Target, a bacterial EVE domain protein: MKHWLFKTEPDVFSIDDLYKAPSRIAPWEGVRNYQARNFLRDSIQKGDLILFYHSRINPLSIVGIAEVAKPGYPDHFAFDPSHKYFDPKSKPENPTWYMVDIKFKKSFPNLLRRKK

Starting design, a 76-residue minibinder: DDQRVVYELSPNAPPEDKKEAIKAVKGLIKQYKKLKKEGKIDKNSPILEFLKILLKALKNDPSKAPKIIKKILKQQ

Predicted complex (target, then binder):
């Protein structure tokens, strides 16, 4: 069993979005770094634990824990010319980019955002 | 760039991945200390202690981290 840190901005995809998803499962799409793609395609397994981390919050923090529900499969958004994650080099017969599905397990308590 | 990022938490992880994970866990520890001081979490909750153990594991032996994370999951 391995564990991972998944980072995103809350405006892109929040821990609350994951909690509200059908069956509390959502895809982790839009990864465009080759090292991370290799992890998704080759290394991440169902049941692996995820520390869910938000950038662009104050302070930067882990906000929850997720679990891999479906291991690596093609990121179909890369095939859609109208999508922000489009990549013309990624083709259905030879995909460049991959994603996984993740399941909500726990959210951590939020701090009040007011500063004293 | 709004790209989602994946970091590996293993003994062989790149130095930047290890550094980012340590920073993230430190942030959560700070939040839990503040919430405990403000009476907003159960004073008897072991989560803060498990987070400190997780931080030490990420620094010294990341292979121990999954078991510690499972212990955190069993807490409320």
């Amino acid at each position: 069993m391995k564990h991972w840190l998944f980072k995103t901005e809350p405006d892109v995809f929040s821990i609350d979005d994951l909690y509200k998803a059908p069956s509390r499962i959502a895809p982790w799409e839009g990864v465009r770094n080759y090292q991370a793609r290799n992890f998704l395609r080759d290394s991440i397994q169902k049941g692996d634990l995820i520390l869910f981390y938000h950038s662009r919050i104050n302070p930067l923090s882990i906000v929850g824990i997720a679990e891999v529900a479906k291991p690596g499969y093609p990121d179909h958004f890369a095939f859609d010319p109208s999508h922000k994650y489009f990549d013309p080099k990624s083709k259905p017969e030879n995909p460049t980019w991959y994603m996984v599905d993740i399941k909500f397990k726990k959210s951590f308590p939020n701090l009040l955002r007011r500063k004293k | 760039d709004d790209q989602r990022v994946v970091y590996e938490l293993s003994p062989n992880a790149p130095p930047e991945d290890k550094k980012e994970a340590i920073k993230a866990v430190k942030g959560l520890i700070k939040q839990y200390k503040k919430l405990k001081k403000e009476g907003k979490i159960d004073k008897n909750s072991p989560i803060l202690e498990f987070l400190k153990i997780l931080l030490k594991a990420l620094k010294n032996d990341p292979s121990k981290a999954p078991k510690i994370i499972k212990k955190i999951l069993k807490q409320q």

The site centered on an exposed strand, target H3 to K7, which paired with the binder's strand through backbone hydrogen bonds. The binder's first helix lay across target Y53, I62 and F108, its third helix covered target L49, L51 and I65, and its N-terminal loop reached target W28 and E29. All structures and binding effects described here, however plausible, were computed rather than measured.

The first step was Y7→A in the binder's strand, and the predicted binding verdict was unfavorable. Alanine kept the backbone hydrogen bond to target L5 but lost the ring's packing against target L5 and K7, suggesting that the side chain added something beyond strand pairing.

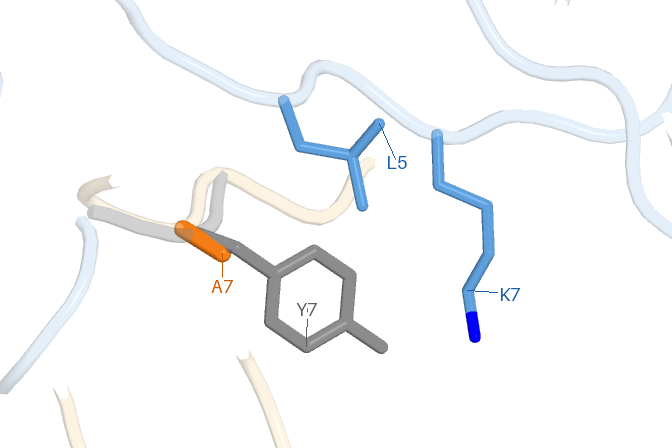
Y7→A beside target L5 and K7, with the old side chain gray, the new one orange and target residues blue. Here and below, any dashes link polar atoms that lie close in one sampled model; the text follows the consensus of the predictions, so the two can differ.

L9→D, just past the strand, was neutral for predicted binding and was not kept. Aspartate still touched and hydrogen-bonded to target H3, but gave up backbone pairing there and packing on target W4 and L5. Binder P66 gained contact with target K2, perhaps compensating in part.

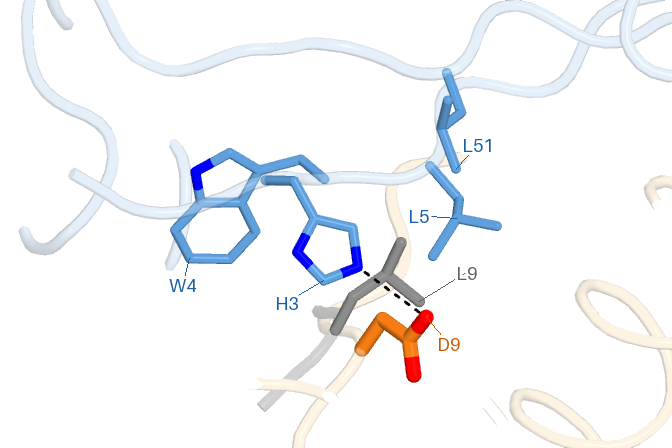
L9→D with target H3, W4, L5 and L51.

On the next prediction, A24→L in the first helix made binding weaker. Alanine had rested on target Y53 and I62, and leucine also reached target L5, L60 and S61. However, binder E20 lost its salt bridge to target K7 and its packing on target Y53. The added bulk may have displaced useful neighbors.

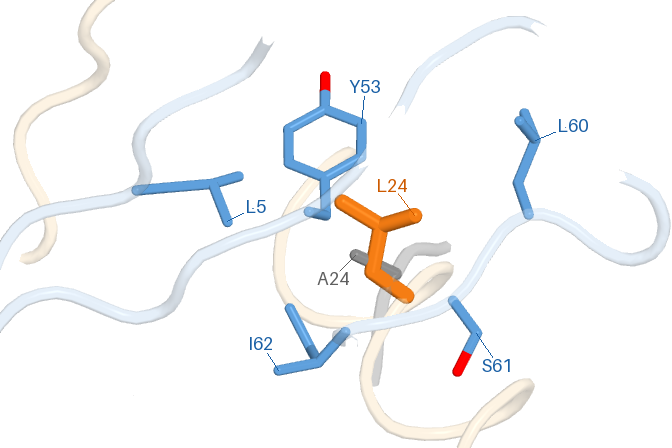
A24→L among target L5, Y53, L60, S61 and I62.

The I69→R variant, in the third helix, was dropped, as it was predicted to bind far worse. Isoleucine had nestled against target H3, L49, L51 and I65. Arginine retained only L49 of these, reaching instead to target M1 and the backbone of target G47. This largely hydrophobic patch probably accommodated a charge poorly.

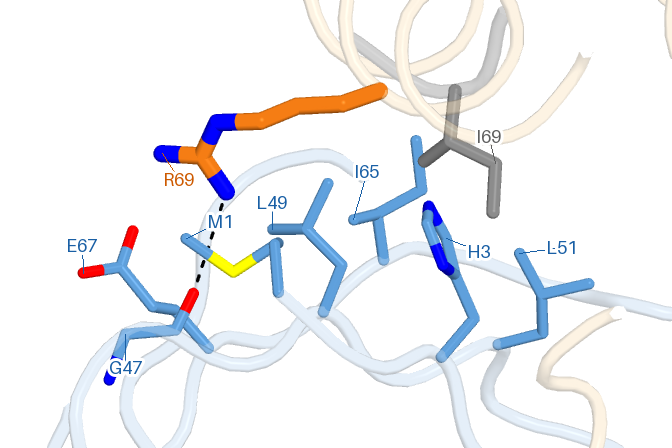
I69→R with target M1, H3, G47, L49, L51 and I65.

Assessed with R4→D, K23→E, A24→V and E38→D together, the binder fell far below the starting design in predicted binding. No reliable bound arrangement emerged, so the new contacts were unknown. Binder R4 had formed a salt bridge with target E29, which aspartate might repel, but no single mutation could be blamed.

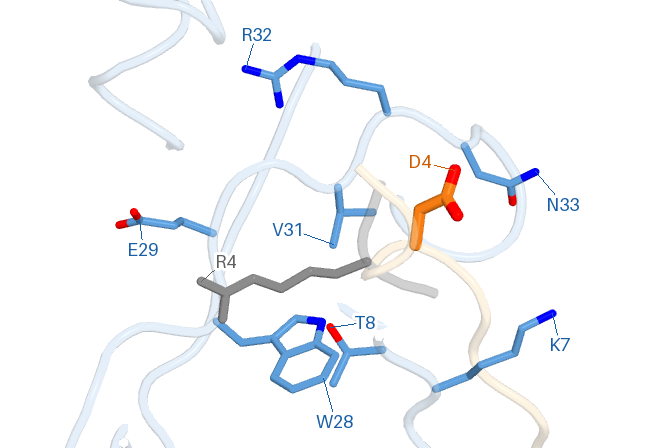
R4→D near target W28, E29 and R32.

For L35→E in the first helix, the computed verdict was neutral, and leucine stayed. Packing on target P109 and L111 gave way to contact with target N110. This loop may have been exposed enough to accept either a hydrophobic or a charged partner.

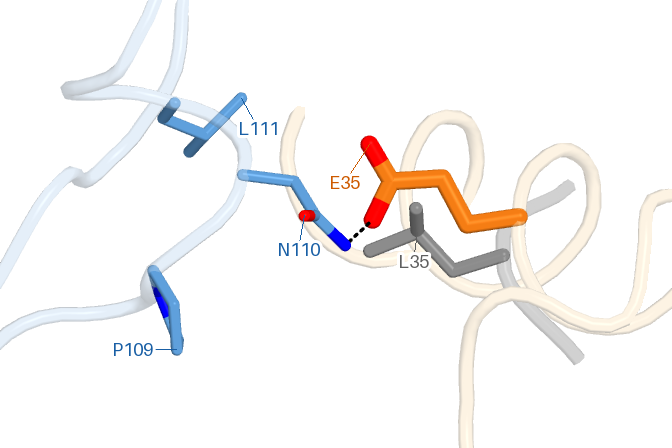
L35→E beside target P109, N110 and L111.

L9→Y was unfavorable for modelled binding. Tyrosine preserved backbone pairing and packing with target H3 but no longer lay against target W4 and L5. Aspartate had lost that same packing without penalty, so those contacts alone did not explain the result.

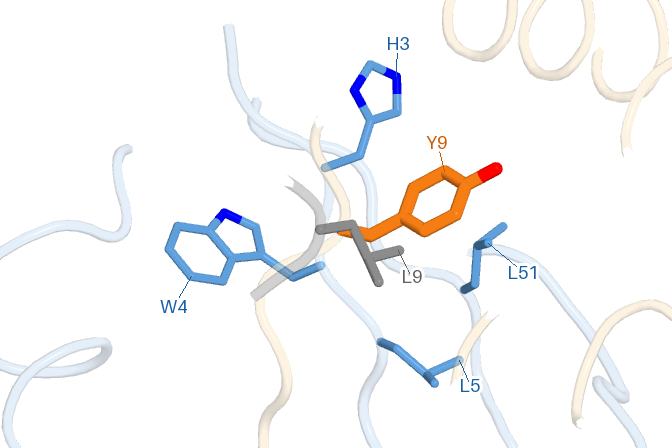
L9→Y with target H3, W4, L5 and L51.

As predicted together, Y7→W, D17→A, Y32→D and I47→N made binding much weaker. Tryptophan held on to target L5 but not K7, and aspartate lost the packing of binder Y32 on target F108 and P109. Binder D17 and I47 had only grazed the target. Lost aromatic packing was a plausible cause, though the effects could not be separated.

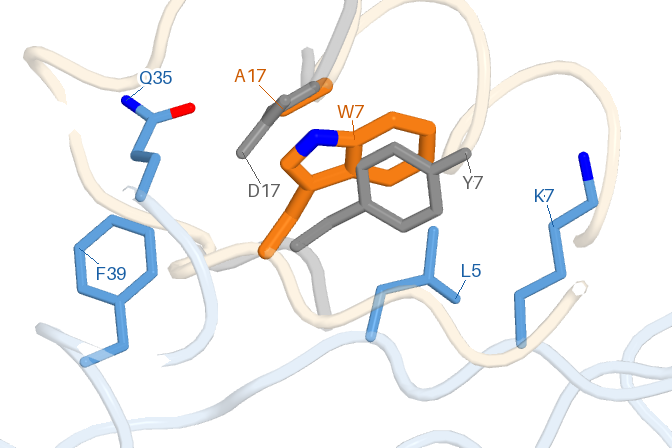
Y7→W and D17→A with target L5, K7, Q35 and F39.

The V25→A variant, in the first helix, was a keeper: predicted to bind better, it became the best design so far. Alanine only brushed target I62, where valine had packed, but binder A24 gained a backbone hydrogen bond to that residue and binder K23 settled against target L60. The smaller side chain seemingly let the helix sit closer.

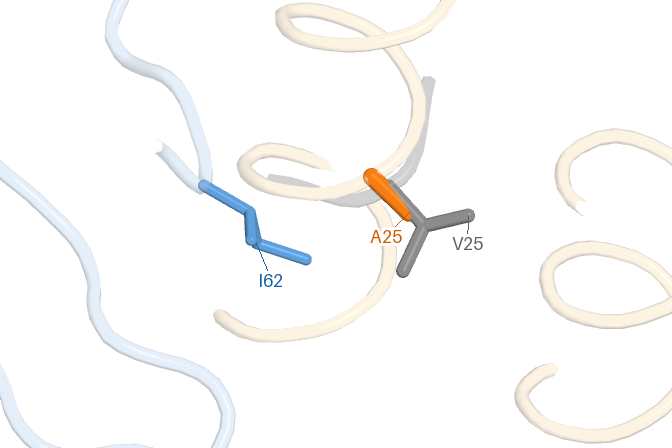
V25→A beside target I62.

With V5→N added in the strand, the binder outperformed the best design so far in predicted binding, and the mutation was carried forward. Asparagine maintained backbone pairing with target K7, packed against it and hydrogen-bonded to target N33. Binder Y7 also gained a hydrogen bond to target K7, although binder E20 lost its salt bridge there. An amide apparently suited these polar surroundings.

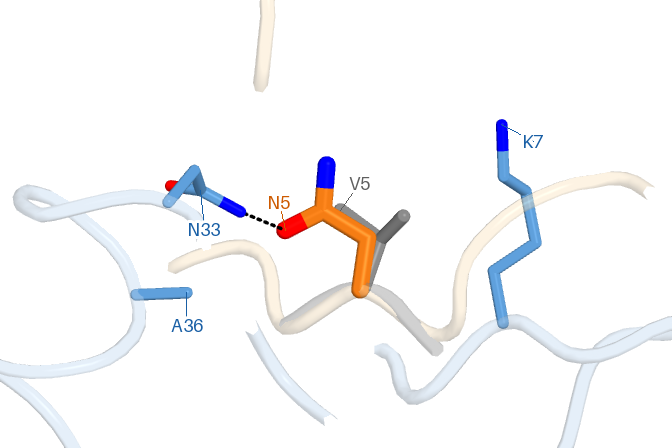
V5→N with target K7, N33 and A36.

For I72→L in the third helix, the predicted verdict was neutral, so the design stayed unchanged. Leucine kept contact with target F108 but left target I65 and K106. A new hydrogen bond from the backbone of binder Q75 to target K106 may have offset the loss.

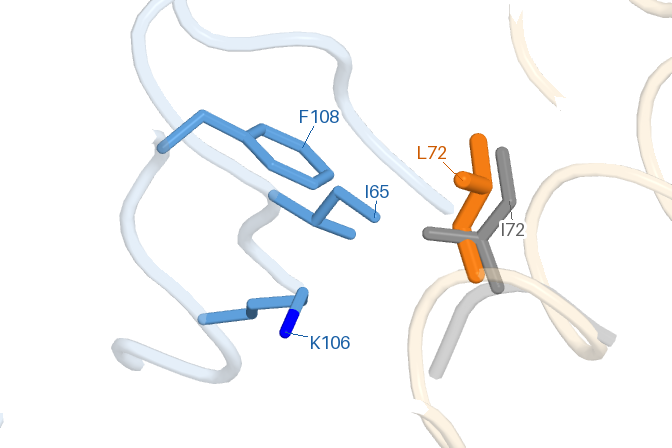
I72→L with target I65, K106 and F108.

The combination of Q3→P, E8→D, P62→L and I72→L was favorable for predicted binding, and all four were kept. Aspartate in the strand still packed on target W4 and F39 but lost a salt bridge to target K2, while binder D2 gained one to target K7. Binder positions 3 and 62 made little or no contact before or after, and L72 again rested on target F108. Since I72→L alone had been neutral, the gain probably involved the other mutations, though the contacts did not reveal which.

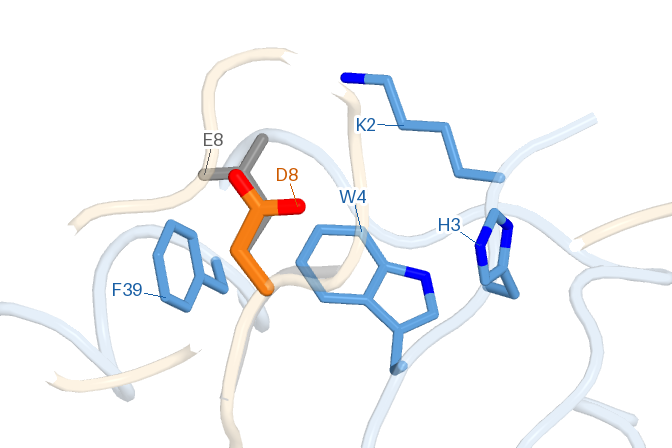
E8→D with target K2, H3, W4 and F39.

By the next calculation, D1→N, A24→S, I69→K and K70→E made binding far weaker. Asparagine removed a negative charge near target E9, and serine hydrogen-bonded to the backbone of target I62 but left target Y53. Lysine abandoned target H3, L49 and L51 for M1, which binder position 70 no longer touched. This echoed I69→R, without isolating the cause.

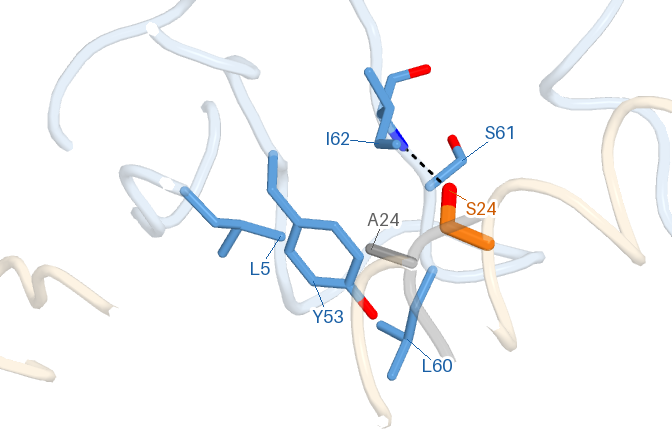
A24→S with target Y53, S61 and I62.

The R4→K variant, in the N-terminal loop, brought no predicted gain or loss and was set aside. Lysine reproduced arginine's salt bridge and hydrogen bond to target E29 and its packing on target T8 and W28. Either long, positive side chain seemed adequate.

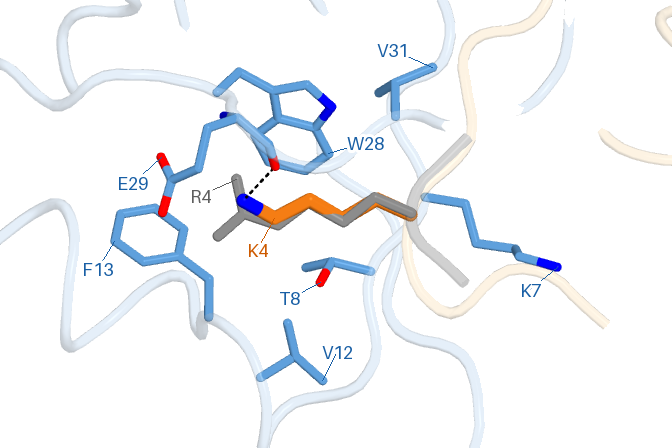
R4→K with target T8, V12, W28 and E29.

Assessed with K23→M, L35→M, A65→L and K70→Y, the binder was predicted to perform like the best design so far, which was retained. The methionines preserved existing packing, M23 on target L60 and M35 on target P109 and L111. Neither binder L65 nor Y70 engaged the target consistently, so their hydrophobic surface apparently went unused.

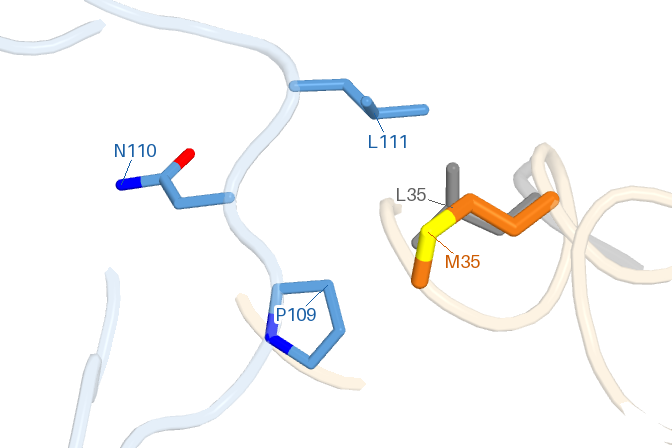
L35→M beside target P109, N110 and L111.

For Y7→R, K23→R, L28→P and E38→Q, the computed binding verdict was unfavorable. Binder R7 placed a positive charge near target K7, where tyrosine had packed and hydrogen-bonded. Proline, which tends to disrupt helices, lost leucine's packing on target I62 and F108 and its backbone hydrogen bond to target S61. Either could have contributed, while binder R23 and Q38 made little or no contact.

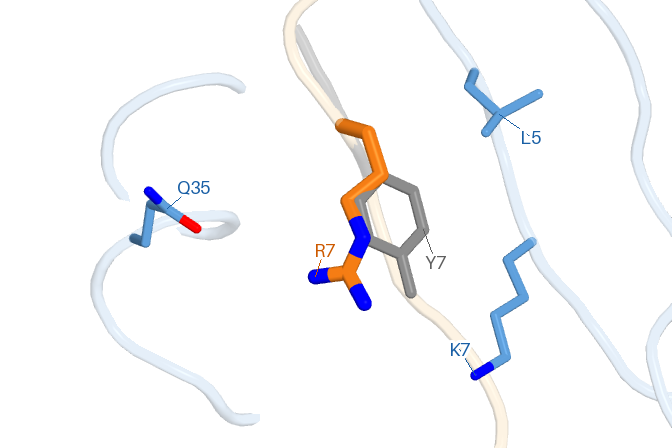
Y7→R with target L5, K7 and Q35.

The variant carrying Y7→S, A21→M, A24→W and K34→W was dropped, with far worse predicted binding. Serine kept only the backbone pairing with target L5, and binder position 34 lost contact with target L111. Binder M21 and W24 both gained packing on target L5, but W24 lacked alanine's backbone hydrogen bond to target I62. Both the missing ring and the crowded helix recalled earlier single mutations, and may have shared responsibility.

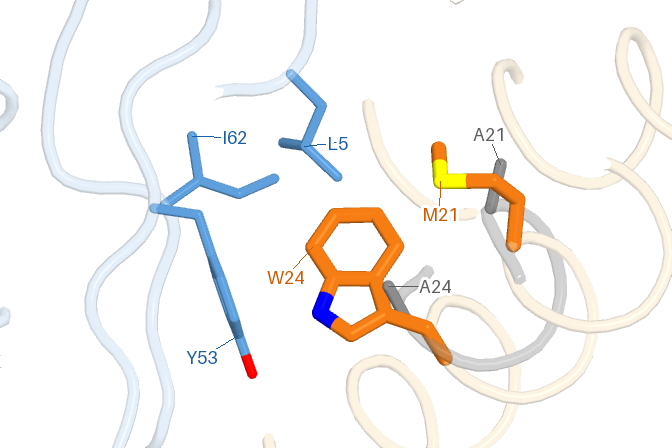
A24→W and A21→M with target L5, Y53 and I62, the old binder laid onto the new pose.

The best design overall carried Q3→P, V5→N, E8→D, V25→A, P62→L and I72→L. Its interface was modelled with confidence, and it was predicted to bind far better than the starting design.

Final design: DDPRNVYDLSPNAPPEDKKEAIKAAKGLIKQYKKLKKEGKIDKNSPILEFLKILLKALKNDLSKAPKIIKKLLKQQ

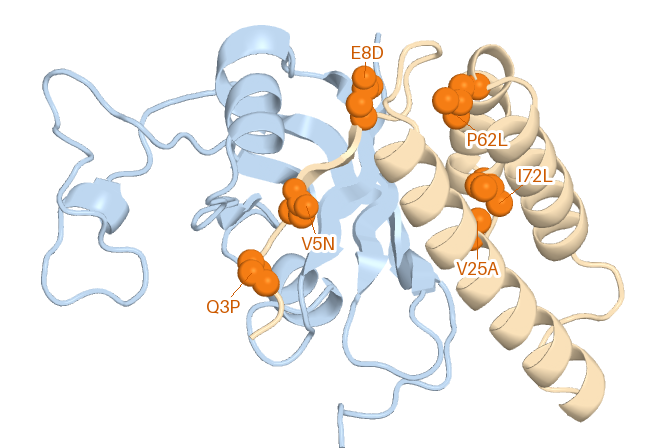
The final complex, with the target pale blue, the binder pale orange and side chains that differ from the start as orange spheres.

The predictions favored a binder strand paired with target H3 to K7, with asparagine at binder position 5 reaching target N33 and tyrosine at 7 covering target L5 and K7. In the first helix they favored small residues at 24 and 25 beside target I62, with binder L28 and Y32 retained against target F108. They also favored a hydrophobic side chain at binder position 69 over target L49 and L51, and accepted arginine or lysine at 4 opposite target E29. Binder positions 35 and 72 tolerated the substitutions tried. The changes to avoid, on these predictions, were removing the ring at 7, tyrosine at 9, extra bulk at 24 and, above all, a positive charge at 69.